The target is a bacteriophage CI repressor N-terminal domain-containing protein from Micrococcales, possibly just one domain of it: MTNGITPSVEEKIFSRQDLAERYGVPVQTISIWKQKGYGPRSFRAGKYTRYRLSDILAWEESQVDASE

The starting binder is a nanobody: QVQLQESGGGLVQAGGSLRLSCAASGRTSPFLYMGWYRQAPGKEREFVATIIYSGKTKYADSVKGRFTISRDNAKNTVYLQMNSLKPEDTAVYYCAAGDDPEGLRRPYQEEAYDYWGQGTQVTVSS

The predicted pose of the binder on its target:
Amino acid sequence: MTNGITPSVEEKIFSRQDLAERYGVPVQTISIWKQKGYGPRSFRAGKYTRYRLSDILAWEESQVDASE
Amino acid sequence: QVQLQESGGGLVQAGGSLRLSCAASGRTSPFLYMGWYRQAPGKEREFVATIIYSGKTKYADSVKGRFTISRDNAKNTVYLQMNSLKPEDTAVYYCAAGDDPEGLRRPYQEEAYDYWGQGTQVTVSS
């Protein structure tokens, strides 16, 4: 068994447009960020770039400590 | 029009506690970060605490261990629990919020916050 009992919960998946709306930037900016290695980790769903909420949150937390 | 409104300020004796609340109106999406600043008479406004969407927090050294920031993302509301209050905590407390991830890197800078409340007075008497 795993390290605990976790209920099955669907994780929210963000498109590039959703992320752009979250940060108040054009979608093109999200694409530029990805090219430069800036922004949340992404994954591919077929042709489309997608973001898991957990990866978005982890990246945001890392920015708070960004003197690193 | 996005508006932030603080509540919960007042007069309290040293050693006492207050809880401030700040509710947003005019939007439904949660802010990326919300925080509290304070301004004593004749002084510059100073950072108190910030909390991001995930719940991660940062505090000014002068309030660590005494103040706790929290948020309710569903209500787009941030709270500041202030314990062990000192006369030096007397100030107008301002709620602030922002969405730009660059602002997360500089939580101590007022420029990181795009939205500001009108402030609520906290007075701590000896």
């Amino acid at each position: 068994m795993t390290n605990g009992i976790t209920p099955s919960v669907e994780e929210k998946i963000f498109s590039r447009q959703d992320l752009a709306e979250r940060y108040g930037v054009p979608v093109q900016t999200i694409s530029i960020w990805k090219q430069k290695g800036y922004g949340p980790r992404s994954f591919r769903a077929g042709k489309y770039t997608r973001y898991r909420l957990s990866d978005i949150l982890a990246w945001e937390e890392s920015q708070v400590d960004a003197s690193e | 029009q996005v508006q932030l409104q603080e509540s919960g300020g007042g007069l309290v004796q040293a050693g006492g506690s207050l809880r401030l609340s700040c509710a947003a109106s005019g939007r439904t999406s949660p802010f990326l970060y919300m925080g509290w600043y304070r301004q004593a008479p004749g002084k510059e406004r100073e950072f108190v605490a910030t909390i991001i969407y995930s719940g991660k927090t940062k505090y000014a050294d002068s309030v660590k261990g005494r103040f706790t920031i929290s948020r309710d993302n569903a209500k787009n509301t941030v709270y500041l629990q202030m314990n062990s209050l000192k006369p030096e905590d007397t100030a107008v407390y301002y709620c602030a919020a922002g969405d730009d991830p660059e602002g997360l890197r500089r939580p101590y800078q007022e420029e990181a916050y795009d939205y500001w409340g009108q402030g609520t007075q906290v007075t701590v008497s000896s």

The site is largely helical. It offers the target's aromatic Y23, W33 and W59, hydrophobic L57 and V64, and charged R22, E60 and E61. Numbering is sequential along each chain and follows no antibody scheme. Every structure and binding outcome here is computed, and none is measured.

## Y53L

True or false: with Y53L in CDR2, the nanobody binds less well than the starting design? True, predicted binding is weaker. The tyrosine rests against target L57, while the leucine variant has no reliable pose. Losing the ring may cost packing in this background.

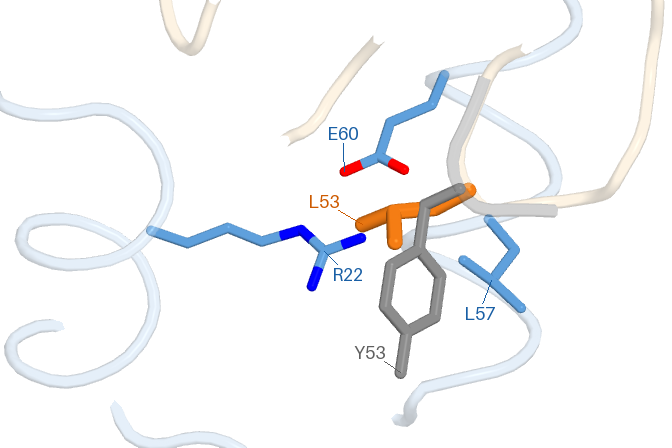
Y53L on the earlier pose near target R22, L57 and E60, with the old side chain gray, the new orange and target residues blue. Each close-up shows one of several predicted models, with close polar atoms joined by dashes; the text goes by what most predictions agree on, which may be fewer bonds.

## T57A

Will T57A let the binder engage more strongly? Yes, the prediction improves, and this becomes the running best. Neither side chain at this CDR2 position steadily touches the target. Elsewhere, binder P107 gains contact with target S67, while binder K56 and R105 lose contacts. These shifts do not explain the gain.

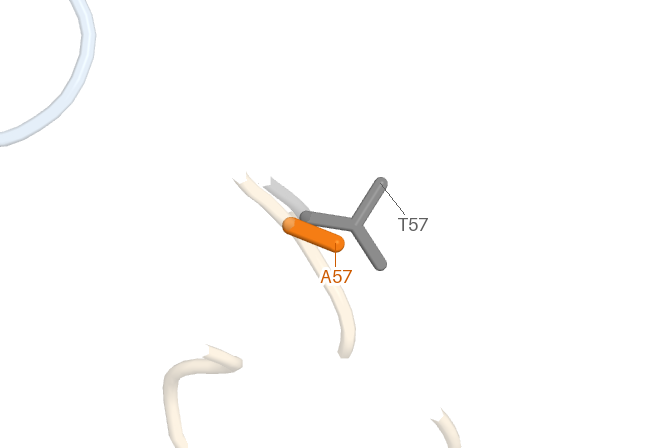
T57A, with no target residue close enough to draw.

## Y53R/L104I

Any binding benefit from Y53R/L104I? None: it is a large predicted liability. Binder Y53 lies against target R22 and L57, and L104 in CDR3 against target E60, Q63 and V64. The variant cannot be placed confidently. Charge repulsion or altered branching could be responsible, but the pair does not tell us which.

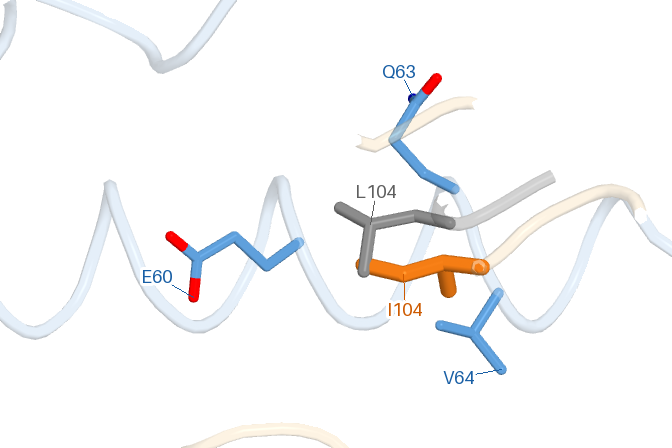
L104I on the earlier pose, beside target E60, Q63 and V64.

## Y53D

True or false: with Y53D, binding falls below the running best? True, it is predicted to fall far below. No dependable pose emerges. Aspartate might seem a partner for target R22, but it is probably too short and polar to replace the ring's packing against that residue and target L57.

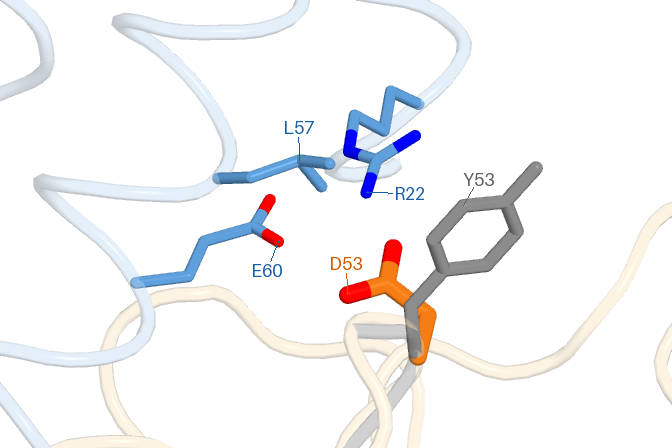
Y53D on the earlier pose, near target R22, L57 and E60.

## L32H

Will L32H in CDR1 strengthen engagement? No, modelled binding is much weaker. Leucine nestles against target Y23 and E60, and the histidine variant finds no convincing placement. A polar ring plausibly fits poorly where a hydrocarbon side chain sits.

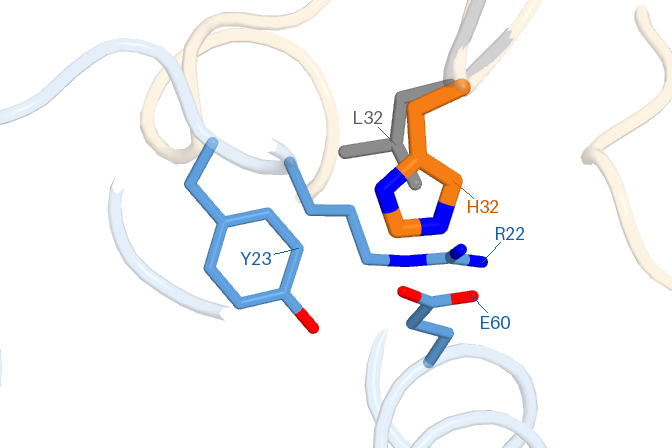
L32H on the earlier pose, near target R22, Y23 and E60.

## P101K

Any benefit from P101K in CDR3? None, and the predicted loss is large. Proline sits against the target's aromatic cluster of Y23, W33 and W59. With lysine the pose is uncertain, perhaps because a long, charged chain is hard to accommodate among those rings.

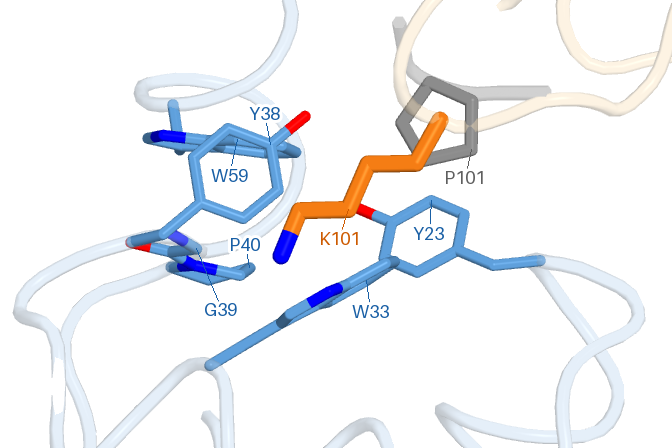
P101K on the earlier pose, among target residues including Y23, W33 and W59.

## L32E/E102L

True or false: L32E/E102L binds less well than the running best? True, by a wide computed margin. Binder L32 contacts target Y23 and E60, while E102 in CDR3 only grazes target Y38. The variant has no trustworthy pose. Glutamate beside target E60 may be repelled, though neither mutation is tested alone.

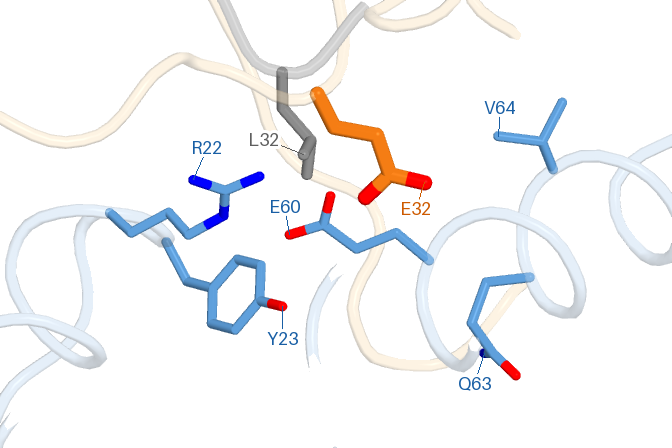
L32E with nearby target residues, including R22, Y23 and E60.

## D99T

Will D99T in CDR3 give a stronger hold? Yes, predicted binding is stronger, and D99T joins T57A in the running best. Aspartate merely brushes target R22 and Y23. Threonine lies against target Y23 and hydrogen-bonds to its backbone, and binder K56 regains contact with target V64. A small, neutral side chain offering both a hydroxyl and a methyl seems well suited here.

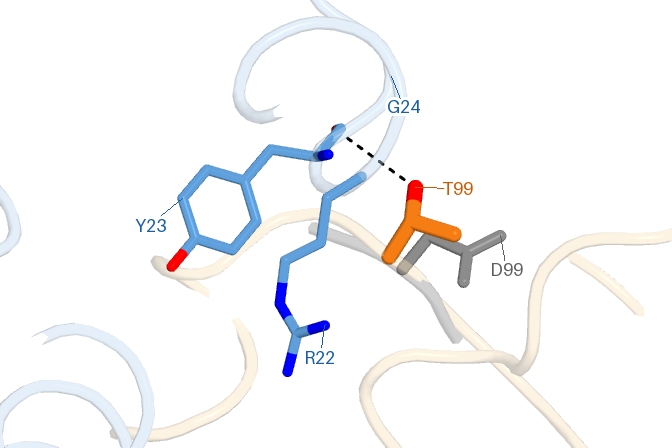
D99T beside target R22, Y23 and G24.

## R105T

Any benefit from R105T in CDR3? No benefit and no harm are predicted, so the running best keeps arginine. Threonine preserves the packing against target Q63 but loses the hydrogen bond to it, which suggests that bond contributes little.

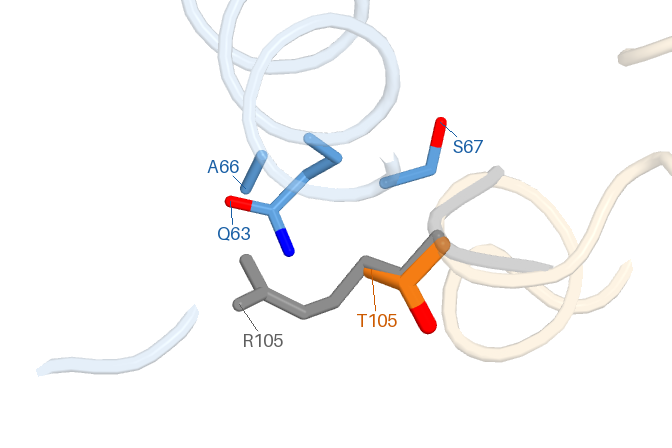
R105T near target Q63, A66 and S67.

## P101Y/L104H

True or false: P101Y/L104H weakens binding? True, severely so in the prediction. Binder P101 meets the aromatic cluster and L104 meets target E60, Q63 and V64. With both replaced, no clear pose remains. Tyrosine may be too bulky or histidine too polar, and we cannot separate the two.

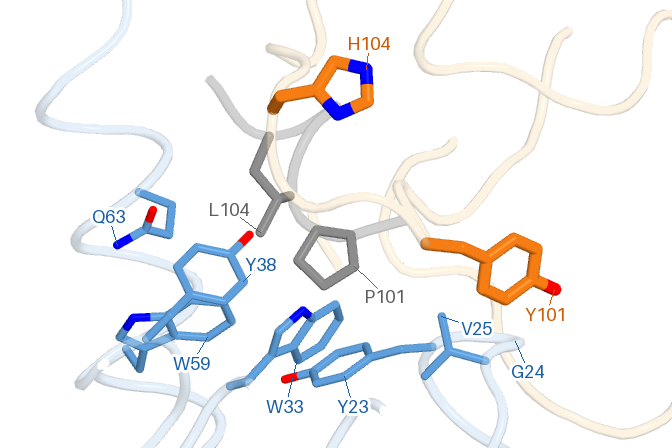
P101Y/L104H on the earlier pose, with target residues including Y23, W33, W59 and Q63.

## Y53R

Will Y53R by itself help the binder engage? No, it is expected to bind less strongly. Arginine keeps the contact with target R22 but loses target L57. It also brings two positive charges together, a likely source of the penalty.

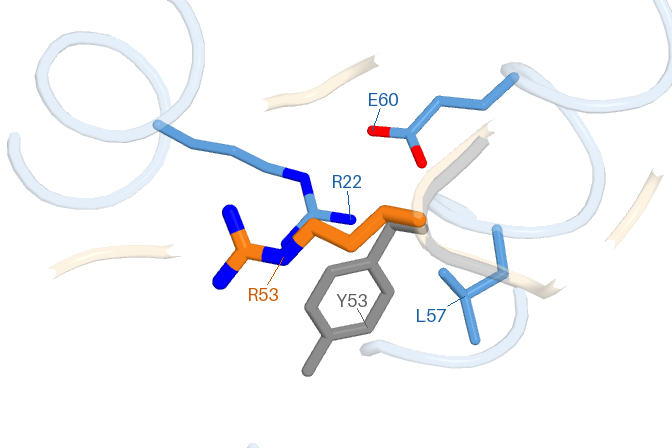
Y53R beside target R22, L57 and E60.

## P101V

Any gain from P101V? Computed binding is about the same, and proline stays. Valine touches the same target Y23, W33 and W59, so a compact nonpolar side chain appears sufficient. Around it, binder T99 loses its contacts with target Y23, binder L32 trades target E60 for R22, and binder R105 gains a hydrogen bond to target Y38.

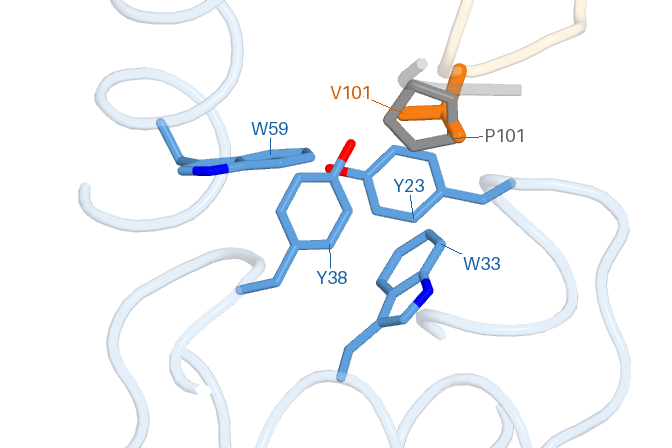
P101V among target Y23, W33, Y38 and W59.

## Y53L/Y108H

True or false: with Y53L/Y108H, the binder falls short of the running best? False, it is predicted to bind better, and both mutations are carried forward. Leucine retains contact with target R22 and gives up target L57. In CDR3, histidine skims target E68 just as tyrosine does.

The contacts do not account for this improvement. Y53L alone fares worse in the starting design, but here it has T57A, D99T and Y108H for company, so neither new mutation can take the credit.

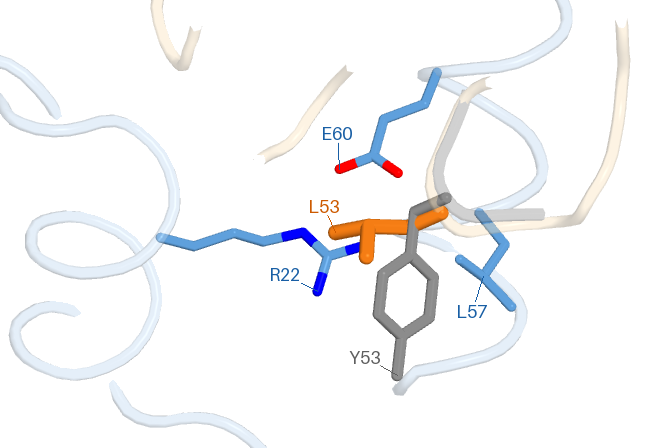
Y53L near target R22, L57 and E60.

## I52L

Will I52L in CDR2 tighten the interaction? No, predicted binding is far weaker. Both isomers contact target E60, E61 and V64, so the partners alone offer no explanation. Isoleucine's branch next to the backbone may matter for the precise fit.

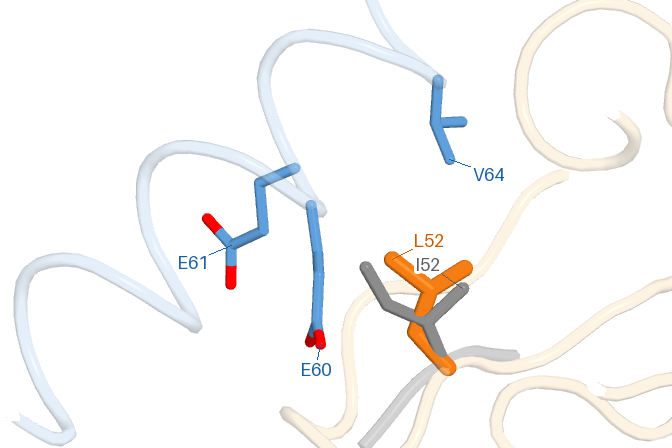
I52L against target E60, E61 and V64.

## T99D

Any benefit from T99D? None: the modelled cost is large. Restoring aspartate removes the packing and backbone hydrogen bond at target Y23, leaving only glancing contact with it and target R22. This mirrors D99T and supports the same reading in a different background.

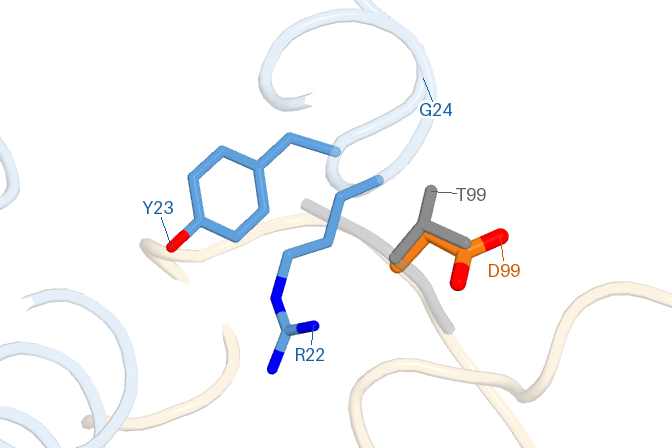
T99D beside target R22, Y23 and G24.

## L32D/I52Y

True or false: L32D/I52Y binds less well than the running best? True, much less well by prediction. Binder L32 leans on target Y23 and E60, and binder I52 on target E60, E61 and V64. The variant has no settled pose. An acid near target E60, an oversized ring at binder position 52, or both could be the cause.

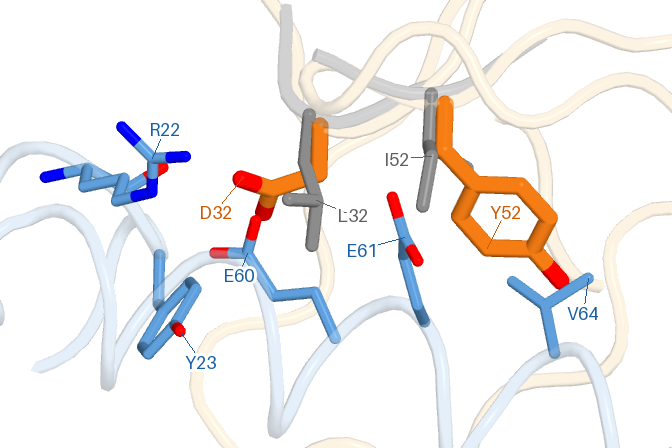
L32D/I52Y on the earlier pose, near target R22, Y23, E60, E61 and V64.

## What the target wants

The overall best carries Y53L/T57A/D99T/Y108H and is predicted to bind far better than the start, with a confidently modelled interface: QVQLQESGGGLVQAGGSLRLSCAASGRTSPFLYMGWYRQAPGKEREFVATIILSGKAKYADSVKGRFTISRDNAKNTVYLQMNSLKPEDTAVYYCAAGTDPEGLRRPHQEEAYDYWGQGTQVTVSS

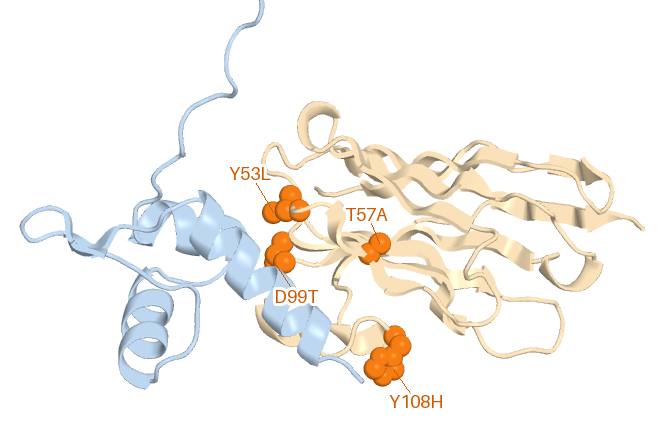
The whole final complex, with the target pale blue, the binder pale orange and side chains that differ from the start as orange spheres.

The predictions favor closely fitted nonpolar side chains. Binder position 101 suits proline or valine against target Y23, W33 and W59. Binder L32 spans target Y23 and E60, while binder I52 and L104 cover the helix around target E60 and V64. Isoleucine is strongly preferred to leucine at 52. The case for leucine at 104 is less direct, since it is never changed alone.

Among the binder's polar positions, the clearest preference is threonine over aspartate at 99, reaching the backbone of target Y23. The final model also has hydrogen bonds from binder S54, K58 and E102 to target E61, S67 and Y38 respectively, and a salt bridge from binder K56 to target D65, though no variant isolates their worth. Binder position 105 accepts arginine or threonine. Binder A57 and the pairing of L53 with H108 are favored for reasons the contacts leave open.

What should a binder avoid? The predictions argue against charge at 53, polar or acidic replacements at 32, long or bulky side chains at 101, and even modest changes of shape at 52.